Researcher: The target is a Vibrio protein of the LprI lysozyme inhibitor family, possibly a single domain of it. The site is a helical surface with hydrophobic residues flanked by charged ones.

The target sequence is: MYCASKIYGVVDDVLNDQYKNTVKLLSKEQSKSLKTVQIKWIRNRDDKCAKIIDGSVVLDLSCSTKLTVESIYYLKQIERNPNDFNLLLNEYERGE

The starting binder, a nanobody, is: EVQLVESGGGLVQAGGSLRLSCVASGINIEDDYMAWYRQPPGNERDWVATIYIDKTAYADSVKGRFTVSRDNAKNTLYLQMNSLEPEDTATYYCWDGTKDIWGQGTLVTVSS

The predicted pose of the binder on its target:
């Protein structure tokens, strides 16, 4: 449990850095499109990884880590292949 | 064909040092969420350290004594273990958390 929190913290920090790095390579229009997909992804992650324990909503950190690693993968593909932005953004949006 | 292969384990006296290596074949680990785990004899597997791009974290029991690192040119993950204690005795496993691939493990025995 404590280990899962430390691991999630690392993965979340990587996500934030990766998003910033990817956006730097994009046009203003592309950045707006990516932001929309990223916000939707965050909501979906939180919905999928929410648990109810004794009437309280608790976030499953292992679930969140796994989905966040997947998000980082798609963001890195866009960073490395910005000429394929539309294709890769569609893959990211559908991969949830 | 896709493999993670650990090496560098062995018998060492308390206070000593070892460096473990995990060589990846058939995949590139540069961008991957990588970790070291260990399984003490008769116990569950415990997390030791994580490296993901340029970020690291360590279990409290090893912090300050162990260092995880990666050499991307050699496609190799390392665990430098200093100030070893008998309770560090375990089989150490390399894990690619992005691809969900485990190595076979390398045994570290720390004698008092």
């Amino acid at each position: 449990m404590y280990c899962a929190s430390k691991i999630y913290g690392v993965v979340d920090d990587v996500l934030n850095d990766q998003y910033k790095n990817t956006v730097k390579l994009l046009s203003k229009e592309q950045s707006k499109s990516l932001k929309t997909v990223q916000i939707k992804w965050i909501r979906n992650r939180d919905d999928k990884c929410a648990k109810i324990i004794d009437g309280s909503v608790v976030l499953d950190l292992s679930c969140s880590t796994k989905l966040t690693v997947e998000s980082i993968y798609y963001l890195k593909q866009i960073e490395r292949n910005p000429n394929d932005f539309n294709l890769l953004l569609n893959e990211y949006e559908r991969g949830e | 064909e896709v493999q993670l292969v650990e090496s560098g384990g062995g018998l060492v006296q308390a206070g000593g040092s070892l460096r473990l290596s995990c060589v990846a074949s058939g995949i590139n680990i540069e961008d991957d969420y990588m970790a070291w785990y260990r399984q003490p004899p008769g116990n569950e597997r415990d997390w030791v350290a994580t490296i993901y791009i340029d970020k690291t974290a360590y279990a409290d029991s090893v912090k300050g004594r162990f260092t995880v690192s990666r050499d991307n040119a050699k496609n190799t993950l390392y665990l430098q273990m200093n100030s070893l204690e008998p309770e560090d005795t375990a089989t150490y496993y390399c894990w690619d958390g992005t691809k969900d691939i485990w190595g076979q493990g390398t045994l570290v025995t720390v004698s008092s």

How do they meet?

Modeller: Every structure and outcome here is computed, and none is measured. Numbering runs sequentially along each chain, without an antibody scheme. Binder Y33 in CDR1, framework W47 and Y52 in CDR2 cover the hydrophobic patch. Around it, binder D31 forms salt bridges with target K76 and R80, binder K55 with target D17, and binder D60 with target K6. This design is our baseline until a variant beats it.

Researcher: Does swapping D to Q at position 31, T to V at 56 and A to Y at 57 give the binder better affinity?

Modeller: No, predicted affinity is far poorer, and no reliable pose emerges. Glutamine lacks the charge that pairs with target K76 and R80. That may matter, but so may the changes at 56 and 57, which only graze target V10 in the baseline.

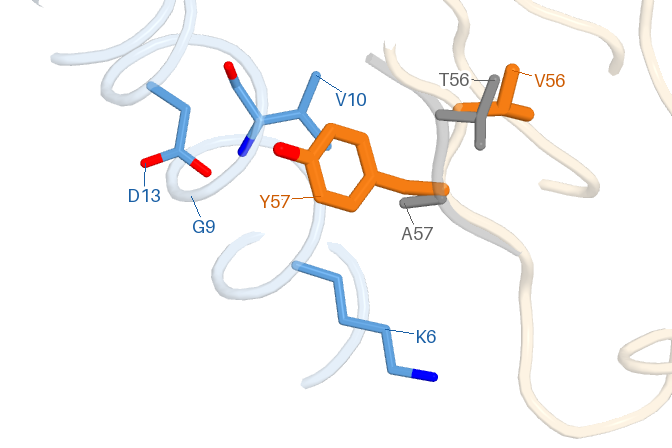
A to Y at 57 and T to V at 56, overlaid on the baseline pose near target K6, V10 and D13, with old side chains gray, new ones orange and target residues blue. In every panel, a dashed line is a polar contact in that particular model; the text follows the consensus of the predictions, so the two can differ.

Researcher: Could Y to V at position 52 and I to D at 53 boost binding?

Modeller: No, predicted binding stays about level, so the baseline stands. Y52 lies against target V11, V14, V69 and I72, while valine reaches V10 and V14. D53 touches target V14 and replaces packing against K76 with a salt bridge, perhaps offsetting the lost ring.

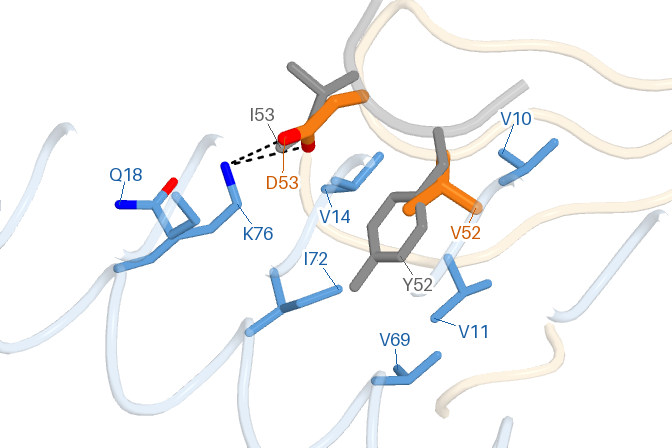
Y to V at 52 and I to D at 53, with target V10, V14, I72 and K76.

Researcher: Will Y to Q at position 33, I to L at 53 and K to Y at 55 let the binder engage more strongly?

Modeller: No, far less strongly in the prediction, with no dependable pose. Glutamine puts a polar group where Y33 covers target I7, T65 and V69, and tyrosine cannot keep K55's salt bridge to target D17. Either could outweigh the mild change at 53, beside target K76.

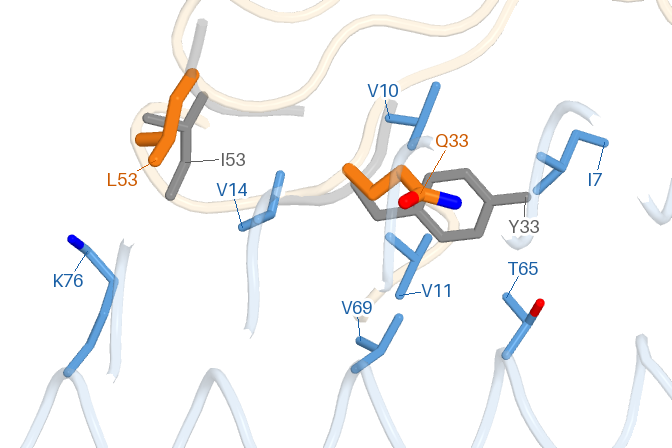
Y to Q at 33 and I to L at 53, overlaid on the baseline pose near target I7, T65, V69 and K76.

Researcher: Do D to R at position 31, Y to N at 33 and Y to L at 52 make a weaker binder?

Modeller: Yes, it is predicted to be much weaker, and its placement is uncertain. Arginine would face the like charges of target K76 and R80, while the other swaps strip aromatic rings from the hydrophobic patch.

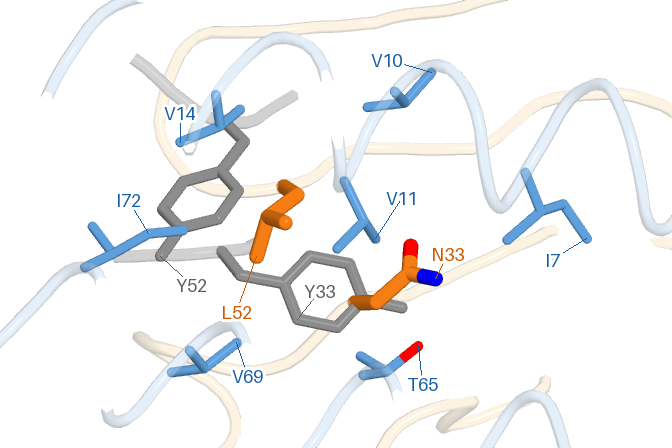
Y to L at 52 and Y to N at 33, with target I7, V14, V69 and I72.

Researcher: Do Y to F at position 52, Y to T at 58 and A to Q at 59 improve recognition?

Modeller: No, modelled recognition is essentially unaffected, and the baseline stays. F52 keeps the tyrosine's packing partners, suggesting the hydroxyl is dispensable. T58 retains the hydrogen bond to target K6, which uses the backbone, and Q59 makes no lasting contact. Binder Y33 gains target V11, while binder T98 loses V69.

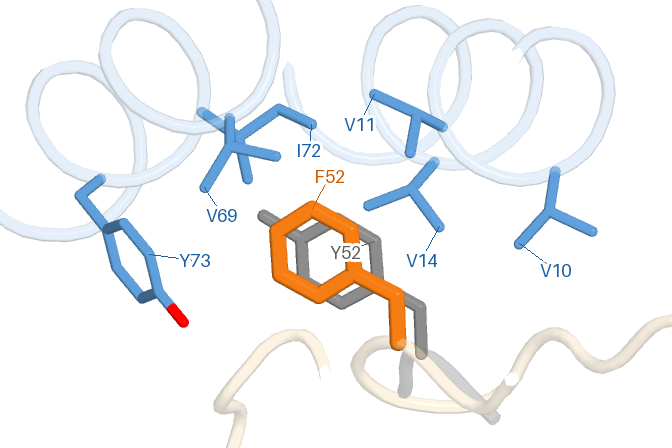
Y to F at 52, with target V11, V14, V69 and I72.

Researcher: True or false: T to I at position 50 and K to N at 55 would boost affinity.

Modeller: False; computed affinity drops sharply, leaving no trustworthy pose. K55 lies along target D13 and V14 and pairs with D17, which short, neutral asparagine probably cannot reproduce. T50 only brushes target I7 and V10, but isoleucine there could share the blame.

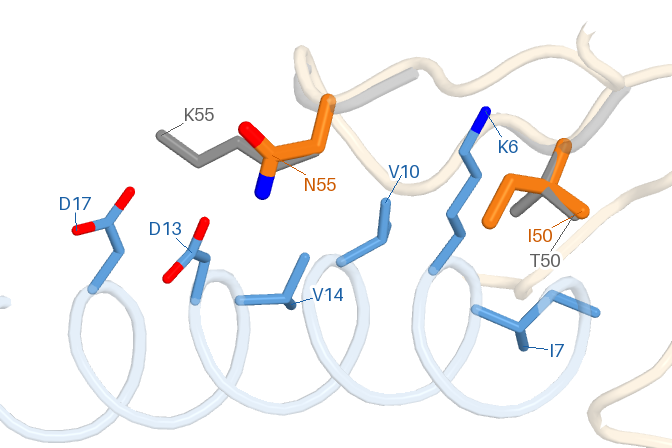
K to N at 55 and T to I at 50, overlaid on the baseline pose near target I7, V10, D13 and D17.

Researcher: Do N to S at position 28, Y to F at 33 and D to T at 54 give better affinity?

Modeller: No, predicted affinity is poorer. F33 keeps target I7, T65 and V69 and adds V11, T54 removes a negative charge near target D17, and position 28 has no steady contact either way. These contacts don't explain the decline.

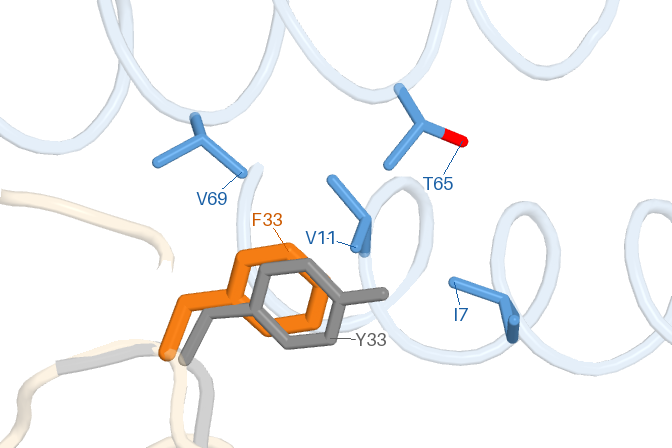
Y to F at 33, with target I7, V11, T65 and V69.

Researcher: Could Y to F at position 33, Y to K at 52 and A to L at 57 boost binding?

Modeller: No, binding is expected to fall steeply, and no clear pose forms. Lysine would bring a charge among the target's valines and I72, where burying it is costly. That is a plausible cause, though the other swaps may contribute.

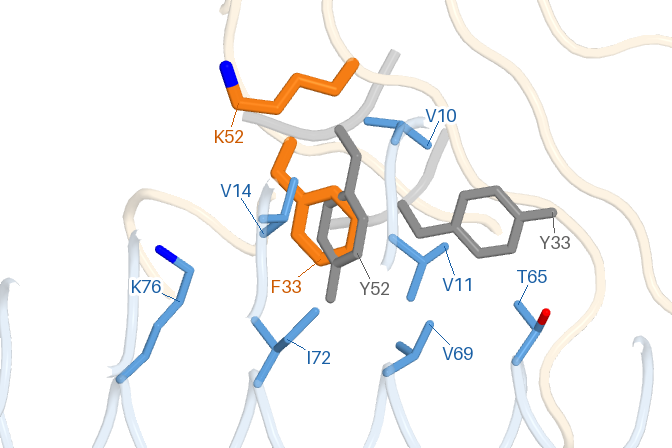
Y to K at 52 and Y to F at 33, with target V11, V14, V69 and I72.

Researcher: Will N to T at position 28, D to T at 54 and K to R at 99 make it engage more strongly?

Modeller: No, modelled engagement is far weaker, without a settled pose. Binder N28 and K99 have no steady target contacts to lose, and D54 merely sits near target D17, so the contacts offer no explanation.

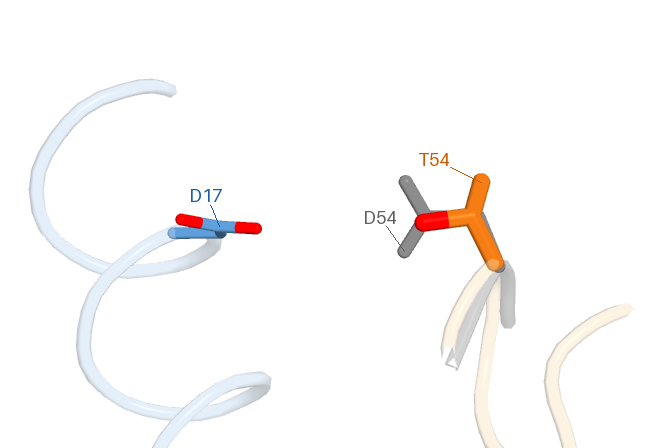
D to T at 54, overlaid on the baseline pose beside target D17.

Researcher: Do Y to R at position 52 and D to T at 54 weaken the binder?

Modeller: Yes, predicted binding is much weaker, with no reliable placement. Charged arginine probably suits Y52's hydrophobic surroundings poorly. However, T54 also appears in earlier losing variants, so arginine cannot take all the blame.

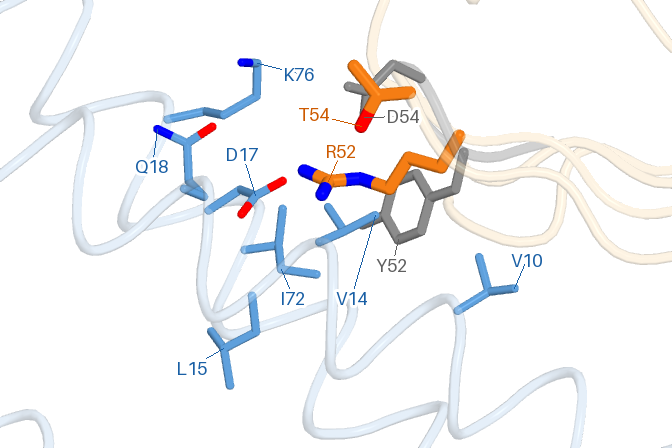
Y to R at 52 and D to T at 54, overlaid on the baseline pose near target V14, D17 and I72.

Researcher: Do Y to M at position 33, I to W at 53 and Y to E at 58 improve recognition?

Modeller: Yes, predicted recognition improves, and this variant becomes the baseline. M33 rests on target T65 and V69, giving up I7. W53 extends beyond target K76 to V14, D17 and Q18, and E58 keeps the backbone bond to target K6. Binder D54 is also no longer close to target D17. This variant alone cannot show which swap helps.

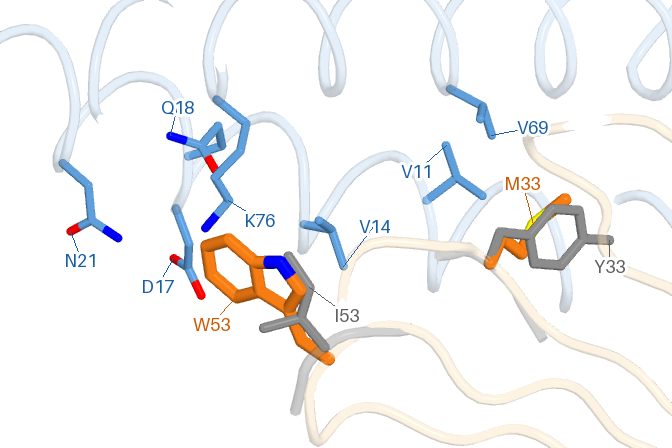
I to W at 53 and Y to M at 33, with target V14, D17, Q18, V69 and K76.

Researcher: True or false: D to Y at position 31, T to I at 50 and Y to H at 52 would raise affinity.

Modeller: False; computed affinity falls a long way, and the pose is unresolved. Tyrosine forfeits D31's salt bridge to target R80, and histidine offers a more polar ring to target V11, V14 and I72. Their effects cannot be separated from that of I50.

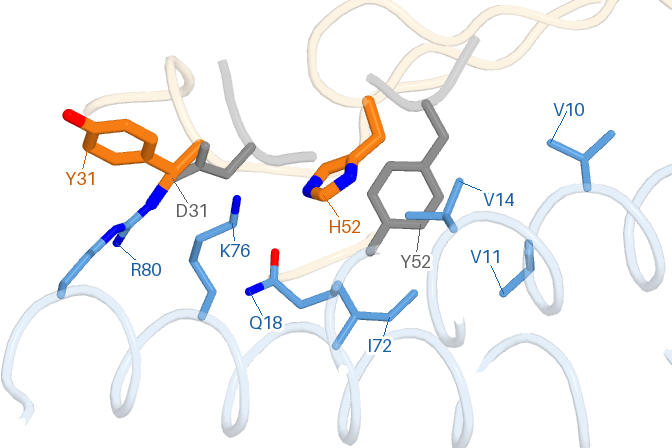
Y to H at 52 and D to Y at 31, with target V11, V14, I72 and R80.

Researcher: Do Y to R at position 52 and G to N at 97 give better affinity than the baseline has?

Modeller: No, predicted affinity is far poorer, with no convincing pose. Arginine again seems ill suited to the hydrophobic patch. G97 in the binder's CDR3 has no stable contact, though replacing glycine could alter the loop.

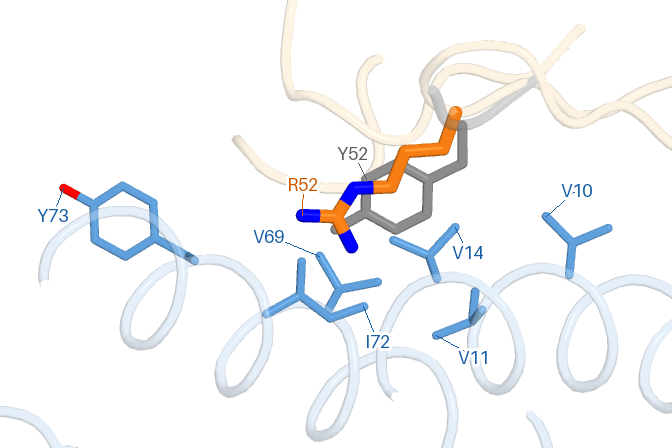
Y to R at 52, overlaid on the baseline pose near target V11, V14 and I72.

Researcher: Could E to Y at position 30 and Y to S at 52 boost binding?

Modeller: No, modelled binding is greatly reduced. Serine only skims target V10 and V14, whereas tyrosine presses against V11, V14 and I72. Binder M33 trades target T65 for V11, and binder W53 loses target Q18. Position 30 has no steady contact either way, so lost packing at 52 is the likelier cause.

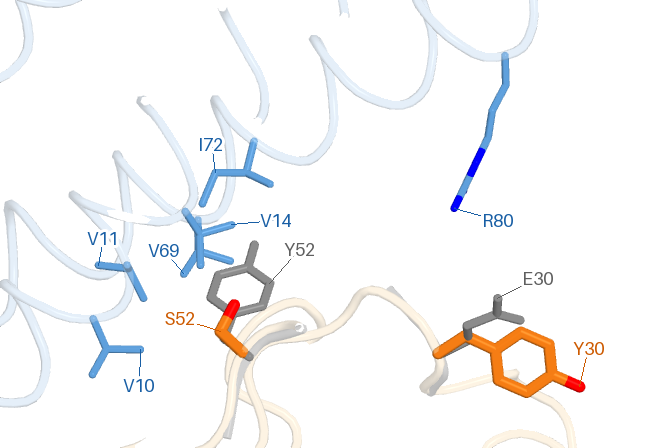
Y to S at 52 and E to Y at 30, with target V10, V11, V14, I72 and R80.

Researcher: Will W to I at position 53 and E to Y at 58 let it engage more strongly?

Modeller: Yes, more strongly in the prediction, making this the baseline. Both swaps restore starting residues. I53 only grazes target V14 and K76, Y58 keeps the backbone bond to target K6, and binder D54 is again near target D17. The contacts don't explain the gain, but they caution against equating tryptophan's broader coverage with a better design.

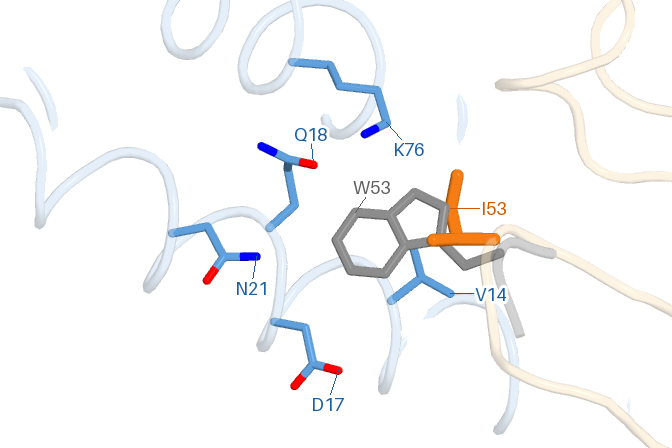
W to I at 53, with target V14, D17, Q18 and K76.

Researcher: Do D to Y at position 31, Y to F at 52 and Y to E at 58 make a weaker binder?

Modeller: Yes, it is predicted to be far weaker. Y31 gives up target K76 and R80 and just brushes V69. F52 loses target I72, and binder M33 loses V69. Binder I53 settles against target V14, and binder G97 gains a backbone hydrogen bond to target T65. Since F52 and E58 are tolerated in other variants, losing D31 is the main suspect.

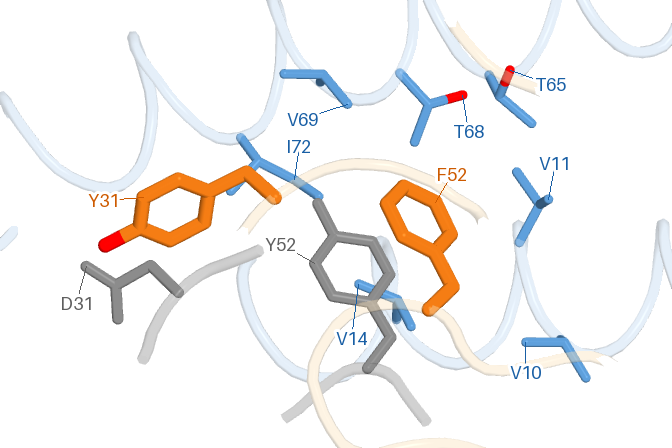
Y to F at 52 and D to Y at 31, with target V11, V14, V69 and I72.

Researcher: Do D to Y at position 31 and K to M at 55 improve recognition?

Modeller: No, computed recognition worsens greatly, and no firm pose remains. The swaps remove the charges that pair with target R80 and D17. Methionine approaches lysine's length but cannot form its salt bridge. Either loss could be responsible.

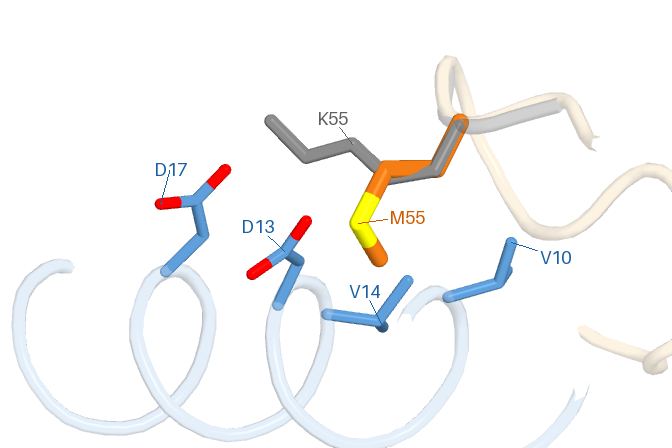
K to M at 55, overlaid on the baseline pose near target D13, V14 and D17.

Researcher: Which design comes out best?

Modeller: The best is: EVQLVESGGGLVQAGGSLRLSCVASGINIEDDMMAWYRQPPGNERDWVATIYIDKTAYADSVKGRFTVSRDNAKNTLYLQMNSLEPEDTATYYCWDGTKDIWGQGTLVTVSS

It differs from the start only by Y to M at position 33, which isolates that swap as the source of a large predicted improvement. Flexible, nonpolar methionine may fit against target T65 and V69 better than a rigid ring. Confidence in the modelled interface is moderate.

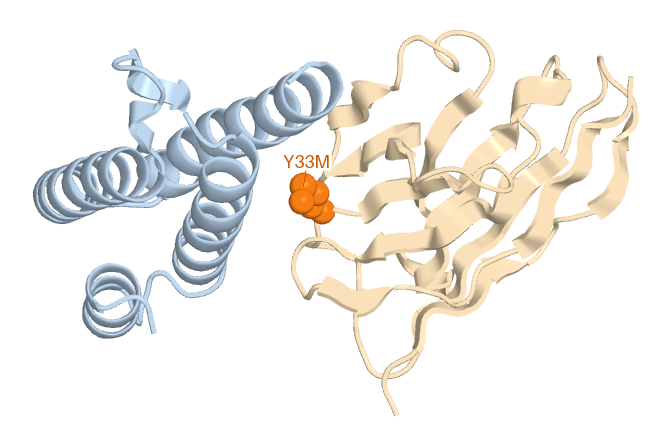
The whole final complex, with the target pale blue, the binder pale orange and the side chain from Y to M at 33 as orange spheres.

Researcher: What does this target want from a binder?

Modeller: The predictions favor a hydrophobic center with complementary charges around it. In the center, that means binder M33 against target T65 and V69, and Y52 against target V11, V14, V69 and I72. Phenylalanine at 52 holds level in one combination, as does valine alongside D53. At the edges, they favor acidic D31 facing target K76 and R80, and basic K55 facing target D17. Binder I53 with Y58 is preferred over W53 with E58. Framework W47 and D60 both contact target K6, though no swap tests them.

The predictions argue against charged or small polar residues at 52, polar amides at 33, and losing the charge at 31 or 55. Variants with threonine at 54 also fare worse, despite removing an apparent repulsion. All these warnings come from combined swaps, so they are less certain than the preference for methionine at 33.